The target is a cystatin domain-containing protein: MSGMPGGTSNARDADAETQSILDQVKSQAEEKAGKSFSQFVAKQVATQVVAGTNFFVKADIGNGEQVHVRIFRSLPPAQALSVHSIQTGKTASDPLVHF

The starting nanobody, numbered sequentially rather than by an antibody scheme: QVQLVESGGGLVQAGGSLRLSCTASGYTSDIAAMAWYRQAPGKERELVAAIANNGYIHYADSVKGRFTISRDNTKNTVSLQMDSLKPEDTAVYYCNAMSMRPGSVSSKYFWGQGTQVTVSS

Predicted starting complex, target first:
């Protein structure tokens, strides 16, 4: 039994649903990163349930660069996705952690 | 499938108190958070308070200091203690549950039928 401090799940391999979330927020992520991404491929995800859900996603943006994106999904009825913050200059070996 | 049943609504004078309860049944093992919403006549349904299994609690600004959300140890019942009630708290109050399997980014939301709270001046 693990009760993770802070209520954030362990990072795990991303799935198609995680990719769909990234696809919906790509423009917001690019705006916050200050650059366009040639690809935006989800690699790992962790979740935190709050008043809504925080997603922490490790994503491959091409040319060996990764970003870590924090995305918030609001509660009903909106259930809107927004990019809270983004960490650039990451590599595949950088662990996905709460930020 | 989760079923939610609210109780505890009613008519109360301004300054008074009510306690709402909501009991979940069915597939309750994946419930990750429960919440109270309210909808006043002519307004959109709005979040009042939420409590997550990980201990996170959130209140709408309009109710902070007056309302307290809590959950019993079984996680099947969430309560909303409403103190210092005002006429503007008059609304139908809805219980909400969010189910999210561990390891998933998908969630499902379930709603109760609502319980009327009326605060007279």
């Amino acid at each position: 039994m693990s009760g993770m401090p802070g209520g954030t799940s362990n990072a795990r391999d991303a799935d198609a649903e995680t990719q769909s979330i990234l696809d919906q927020v790509k423009s917001q992520a690019e705006e916050k990163a200050g650059k366009s991404f040639s690809q935006f491929v989800a690699k790992q995800v962790a979740t935190q349930v709050v008043a809504g859900t925080n997603f922490f996603v490790k994503a491959d943006i091409g040319n060996g660069e990764q970003v870590h994106v924090r995305i918030f999904r609001s509660l009903p009825p909106a259930q809107a996705l927004s990019v809270h913050s983004i960490q650039t200059g990451k590599t595949a070996s950088d662990p996905l952690v709460h930020f | 499938q989760v079923q939610l049943v609210e109780s505890g609504g009613g008519l109360v004078q301004a300054g008074g108190s009510l306690r709402l309860s909501c009991t979940a049944s069915g597939y309750t093992s994946d419930i990750a958070a429960m919440a109270w919403y309210r909808q006043a006549p002519g307004k959109e349904r709005e979040l009042v308070a939420a409590i997550a299994n990980n201990g996170y609690i959130h209140y709408a600004d309009s109710v902070k200091g007056r309302f307290t959300i809590s959950r019993d140890n079984t996680k099947n019942t969430v309560s909303l203690q409403m103190d210092s009630l005002k006429p503007e708290d008059t609304a139908v109050y809805y219980c909400n549950a969010m189910s999210m399997r561990p390891g998933s980014v998908s969630s499902k939301y379930f709603w109760g039928q609502g319980t009327q709270v009326t605060v007279s001046s």

All structures and binding outcomes here were computed, not measured.

## Mutant 1: N54D+M100Y

In the prediction, N54D+M100Y seemed strongly unfavorable to binding. Binder Asn54 (CDR2) had hydrogen-bonded to the backbone of target Val49, while binder Met100 (CDR3) lay against target Thr47 and Thr53. The mutant could not be placed reliably, so its contacts offered no explanation.

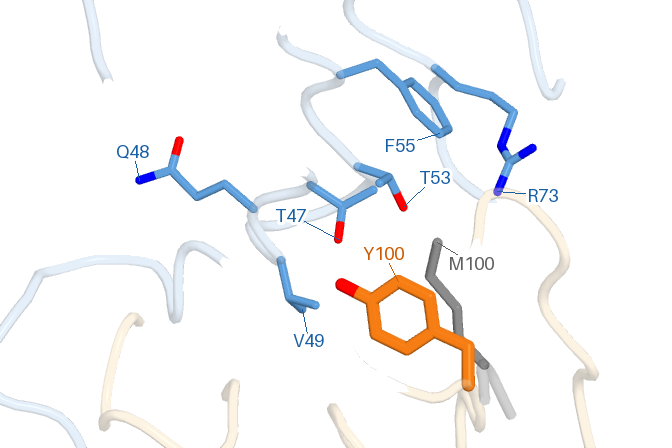
M100Y near target Thr47, Val49 and Thr53, with the old side chain gray, the new one orange and target residues blue. The close-ups each come from a single predicted structure, whose polar contacts are dashed; the text counts only contacts that most of the models share.

## Mutant 2: H58E+V105I

With H58E+V105I, recognition was predicted to deteriorate. Binder Glu58 (CDR2) still touched target Ala51. In CDR3, Ile105 kept valine's contacts with target Glu17, Ile21, Val45 and Phe55 and added Thr18 and Thr47. Crowding or the new charge may have hurt, but the contacts did not settle it.

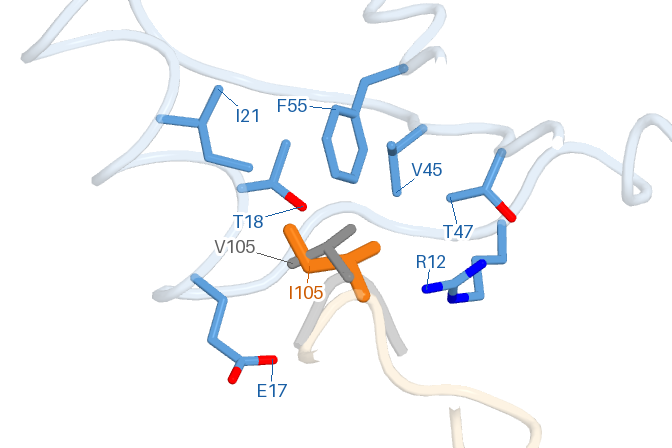
V105I among target Thr18, Ile21, Val45 and Phe55.

## Mutant 3: V105N+S107A

V105N+S107A destabilized the modelled complex. Binder Asn105 gained hydrogen bonds to target Arg12 and Thr18 but lost Ile21 and Val45. Nearby in CDR3, Ala107 lacked the hydroxyl that had bonded to target Arg73. The new polar contacts apparently could not repay those losses.

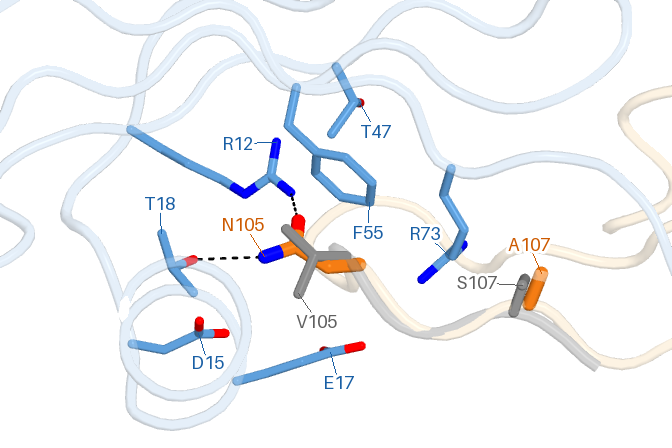
V105N+S107A with target Arg12, Thr18, Phe55 and Arg73.

## Mutant 4: Y56R+S106G

Following Y56R+S106G, predicted binding was greatly reduced. Binder Tyr56 (CDR2) had covered target Val50 and Ala51, whereas arginine reached only Val50. Binder Gly106 gave up serine's hydrogen bond to target Glu17 and may have loosened CDR3, where Tyr109 also lost target Gln79.

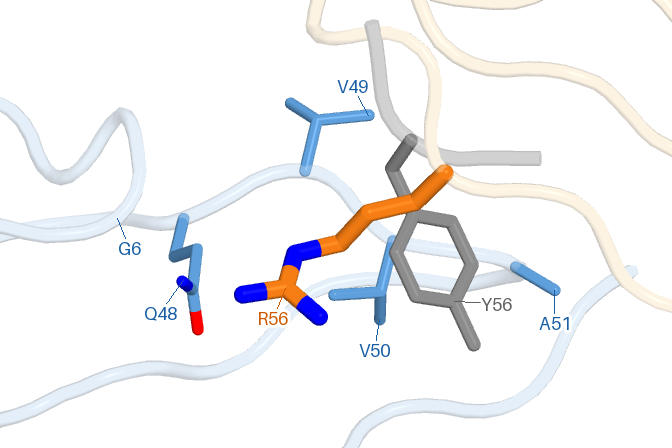
Y56R beside target Val50 and Ala51.

## Mutant 5: G103N+Y109F

The G103N+Y109F mutant was predicted to bind more tightly and became the parent sequence. In CDR3, Asn103 kept the backbone hydrogen bond to target Arg12. Binder Phe109 added target Leu75 to Pro76 and Gln79, and framework Tyr37 settled against that proline. A less polar ring plausibly suited this greasy loop, though neither mutation was tested alone.

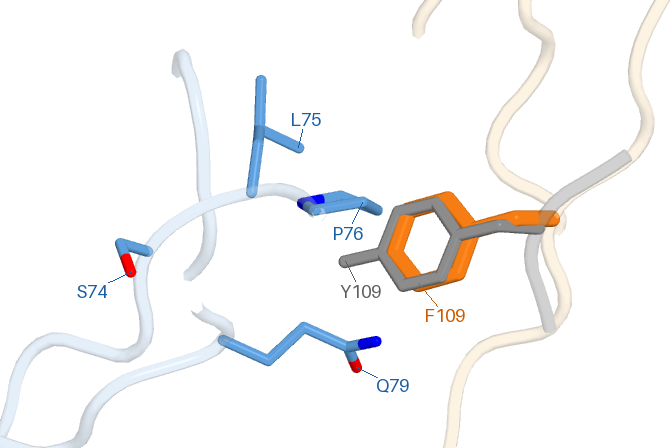
Y109F beside target Leu75, Pro76 and Gln79.

## Mutant 6: A32R+A33L

A32R+A33L gave a computed gain in binding and was carried forward. In CDR1, Ala33 had only grazed target Val49, while leucine reached both Val49 and Leu75, probably filling a hydrophobic gap. Binder Arg32 touched target Val49 as alanine had, and binder Met100 lost target Thr47.

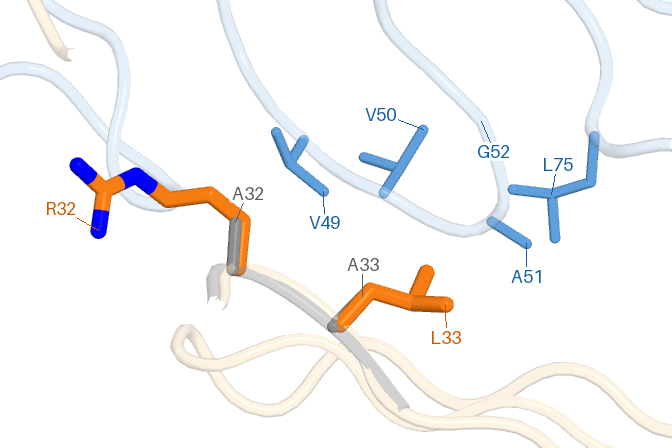
A32R+A33L near target Val49 and Leu75.

## Mutant 7: L33F+N54D

Modelled in the parent sequence, L33F+N54D looked highly unfavorable. Binder Phe33 kept leucine's partners, but binder Asp54 bonded to the backbone of target Gly6 and Gly7 instead of Gly6 and Val49. Binder Ala52 and Met100 lost target Val49 and Thr53, respectively. Both N54D mutants fared badly, suggesting that a carboxylate fitted poorly here.

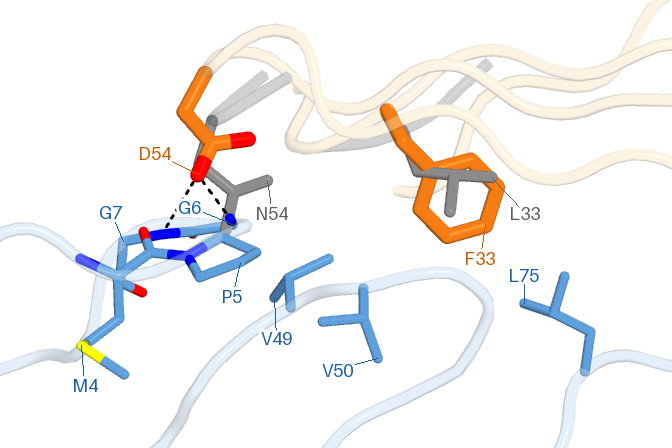
L33F+N54D with target Gly6, Gly7, Val49 and Leu75.

## Mutant 8: A52L+S106K

With A52L+S106K, recognition was expected to stay about the same, and the parent sequence was kept. Binder Leu52 (CDR2) added target Pro5, but neighboring Asn54 lost its hydrogen bonds to the target backbone, perhaps cancelling the gain. Binder Lys106 rested against target Glu17 without forming a salt bridge.

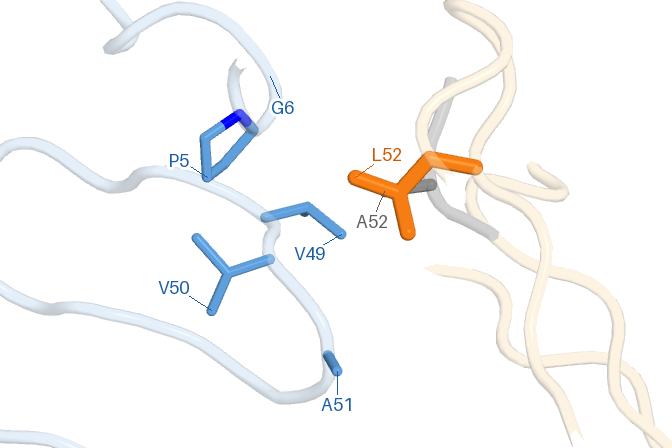
A52L beside target Pro5, Val49 and Val50.

## Mutant 9: N54Y+S106I

N54Y+S106I stabilized the predicted complex and joined the parent sequence. Binder Tyr54 lay across target Gly6 and Gly7 while retaining a hydrogen bond to the Val49 backbone. Glycines leave the main chain exposed, which can suit a flat ring. Binder Ile106 replaced the hydrogen bond to target Glu17 with packing, and either mutation could have contributed.

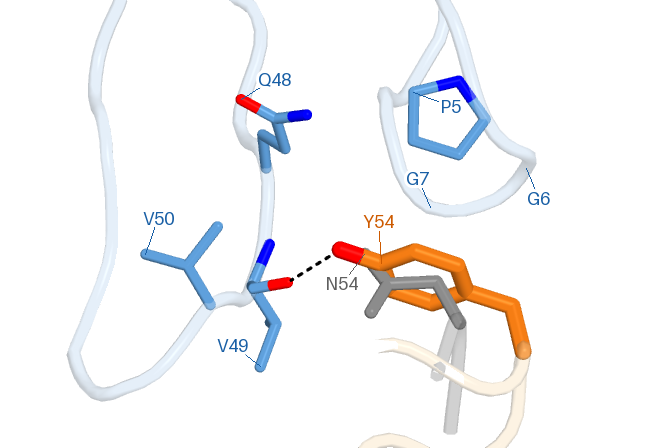
N54Y with target Gly6, Gly7 and Val49.

## Mutant 10: L33T+Y54M

After L33T+Y54M, computed binding was reduced. Binder Thr33 lost target Leu75 and only brushed Val49. Binder Met54 kept target Gly7 but lost Gly6 and the Val49 hydrogen bond. New contacts from binder Ala52 and Tyr56 apparently did not compensate.

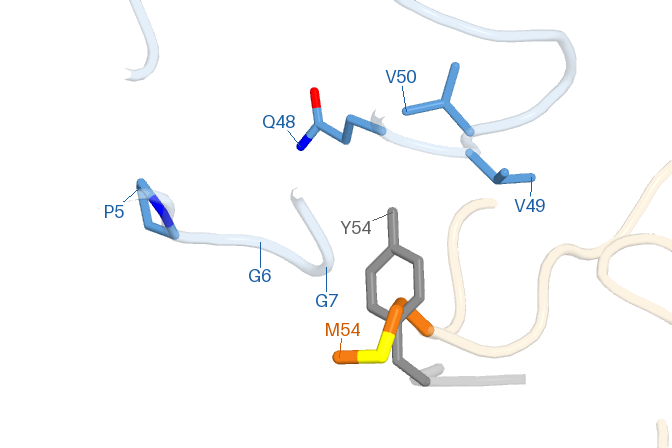
Y54M near target Gly6, Gly7 and Val49.

## Mutant 11: R32K+F109L

The R32K+F109L mutant was predicted to bind less tightly than the parent sequence. Binder Lys32 still met target Val49, but binder Leu109 held only target Pro76, losing Leu75 and Gln79. Leucine was probably too small to span that loop. The bond from binder Ser107 to target Arg73 also disappeared.

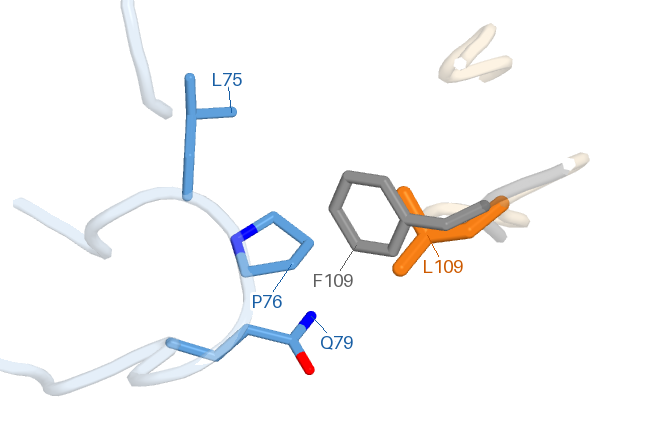
F109L beside target Leu75, Pro76 and Gln79.

## Mutant 12: Y54N+S107R

Y54N+S107R came out as a looser binder in the model. Binder Asn54 bonded to the target backbone but lacked the ring's packing. Binder Arg107 made new hydrogen bonds, yet placed its positive charge beside target Arg73, which lost its backbone bond with binder Val105. Repulsion may have added to the cost.

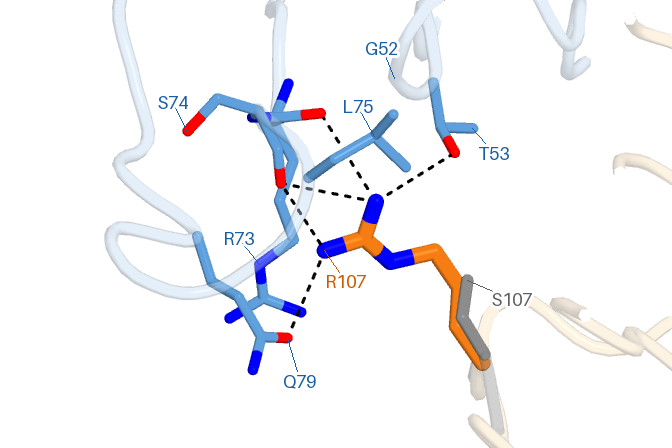
S107R near target Arg73, Ser74 and Gln79.

## Mutant 13: Y54K+V105K

Y54K+V105K appeared unfavorable to predicted binding. Binder Lys105 formed a salt bridge with target Asp15 and kept its hydrophobic neighbors, while binder Lys54 lost target Gly6 and the Val49 hydrogen bond. Losing the tyrosine, or partly burying a charge, may have outweighed the salt bridge.

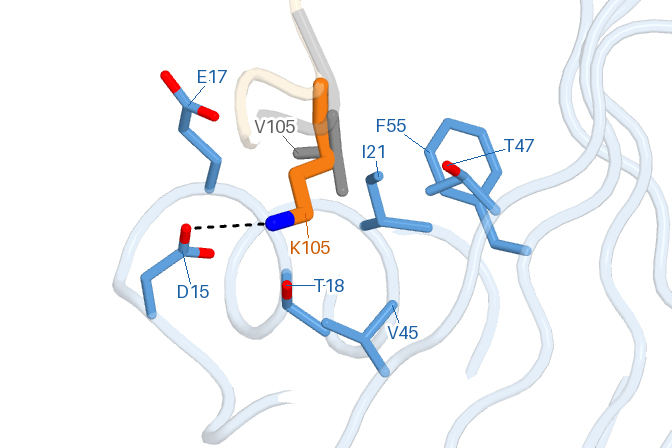
V105K among target Asp15, Glu17, Ile21 and Phe55.

## Mutant 14: N103T+F109L

With N103T+F109L, recognition was expected to worsen. Binder Thr103 preserved the backbone bond to target Arg12 but no longer leaned on it. Binder Leu109 again reached only target Pro76, strengthening the case for an aromatic ring without isolating its effect.

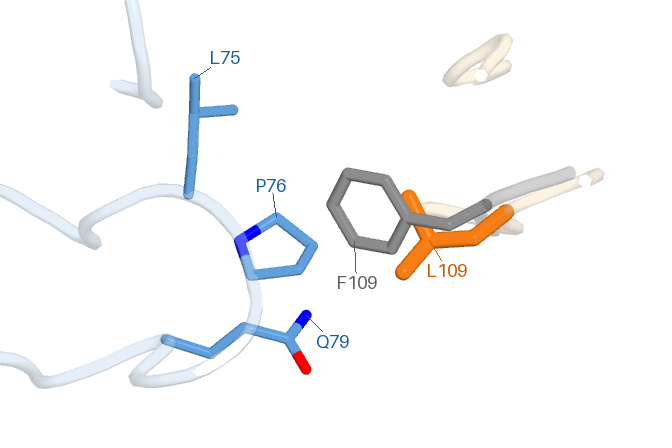
F109L with target Leu75, Pro76 and Gln79.

## Mutant 15: R32F+L33E

R32F+L33E severely destabilized the modelled complex. No dependable binding arrangement emerged, so the new contacts were unknown. Binder Leu33 had sat against target Val49 and Leu75, presumably a poor environment for a negative charge.

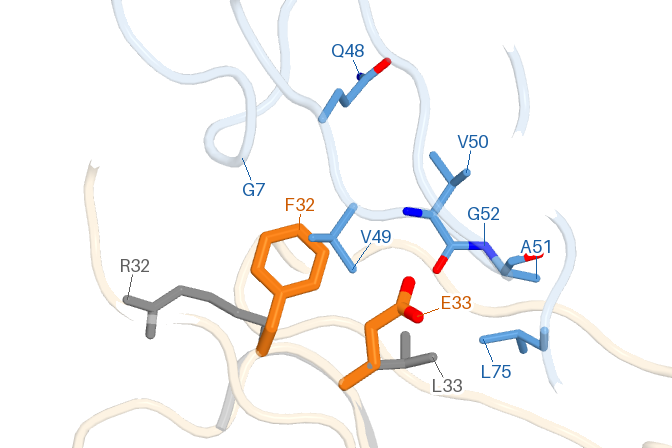
R32F+L33E laid onto the parent sequence's pose, near target Val49 and Leu75.

## Mutant 16: R32Y+Y54I

Following R32Y+Y54I, predicted binding fell sharply. Binder Tyr32 kept target Val49, and binder Ile54 covered target Gly6 and Gly7 but lost the Val49 hydrogen bond. Binder Met98 shifted from target Val49 to Leu75 and Pro76, which binder Phe109 and Trp111 respectively lost. This suggested a wider disturbance of the interface.

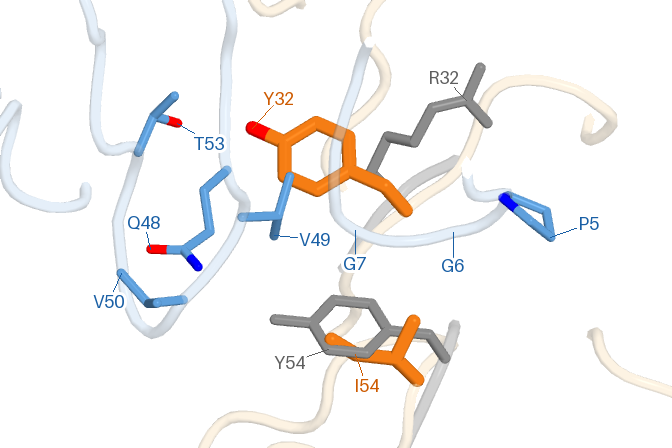
R32Y+Y54I near target Gly6, Gly7 and Val49.

## Mutant 17: M100T+F109Y

The M100T+F109Y mutant was predicted to bind about as tightly as the parent sequence and was not kept. Binder Thr100 lost target Thr53, and binder Tyr109 lost target Leu75, while binder Tyr54 gained packing against target Val49. Met100 thus seemed dispensable, and either ring looked acceptable at 109.

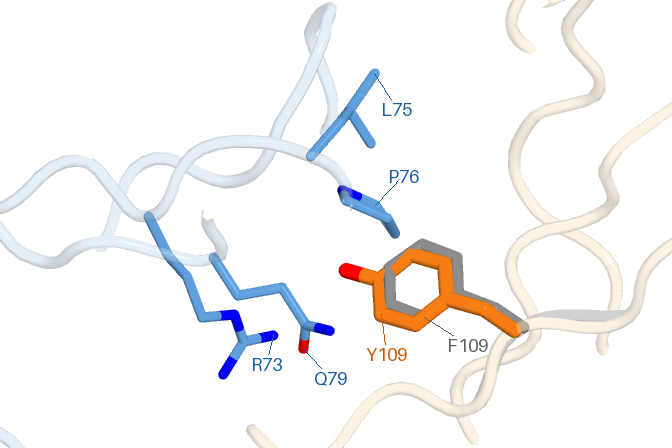
F109Y beside target Leu75, Pro76 and Gln79.

## Mutant 18: P102D+S107Q

P102D+S107Q was computed to be on par with the parent sequence, which stayed in place. CDR3 position 102 only skimmed the target with either residue. Binder Gln107 kept the hydrogen bond to target Arg73 and added one to Thr53, perhaps offset by binder Phe109 losing target Leu75.

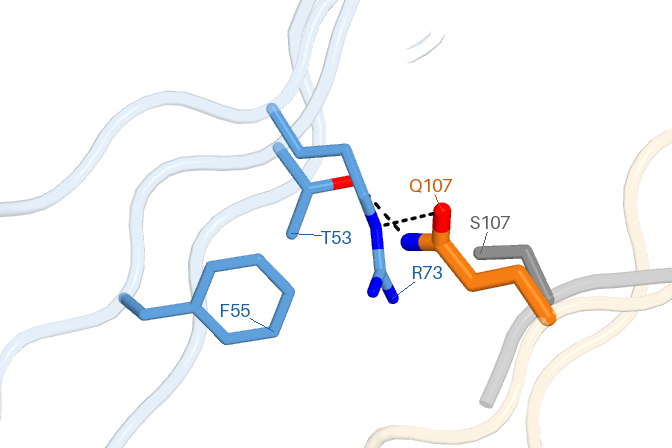
S107Q with target Thr53, Phe55 and Arg73.

## What the predictions favored

The best design was mutant 9, carrying A32R+A33L+N54Y+G103N+S106I+Y109F and predicted to bind far better than the start: QVQLVESGGGLVQAGGSLRLSCTASGYTSDIRLMAWYRQAPGKERELVAAIANYGYIHYADSVKGRFTISRDNTKNTVSLQMDSLKPEDTAVYYCNAMSMRPNSVISKFFWGQGTQVTVSS

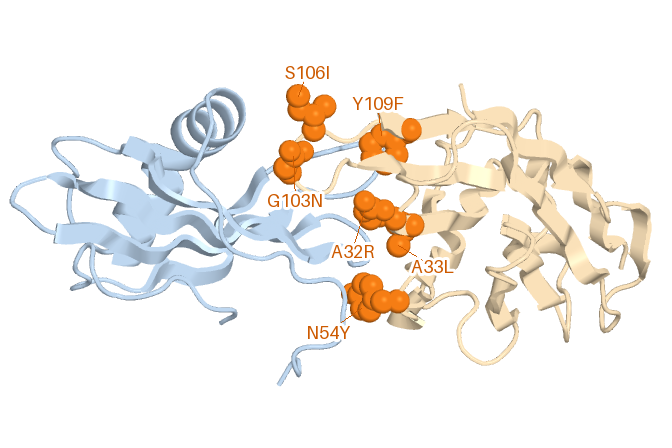
The final complex, with the target pale blue, the binder pale orange and the mutated side chains as orange spheres.

The predictions favored hydrophobic cover over target Val49, Leu75 and Pro76. On the binder, that meant leucine at 33 and an aromatic ring at 109, supported by Met98 and framework Tyr37, Leu47 and Trp111. At binder position 54, tyrosine combined packing over target Gly6 and Gly7 with a hydrogen bond to the Val49 backbone, while binder Tyr56 covered target Val50 and Ala51.

In CDR3, they favored a compact valine at 105 against target Ile21 and Phe55, and a neutral hydrogen-bonding residue at 107 facing target Arg73. Binder positions 102 and 106 looked more tolerant, although glycine at 106 accompanied a large drop.

Changes to avoid in the binder included acids at 33 or 54, replacing Tyr54, polar residues at 105, arginine at 56 or 107, and leucine at 109. Because mutations always came in pairs, each of these preferences remained an inference.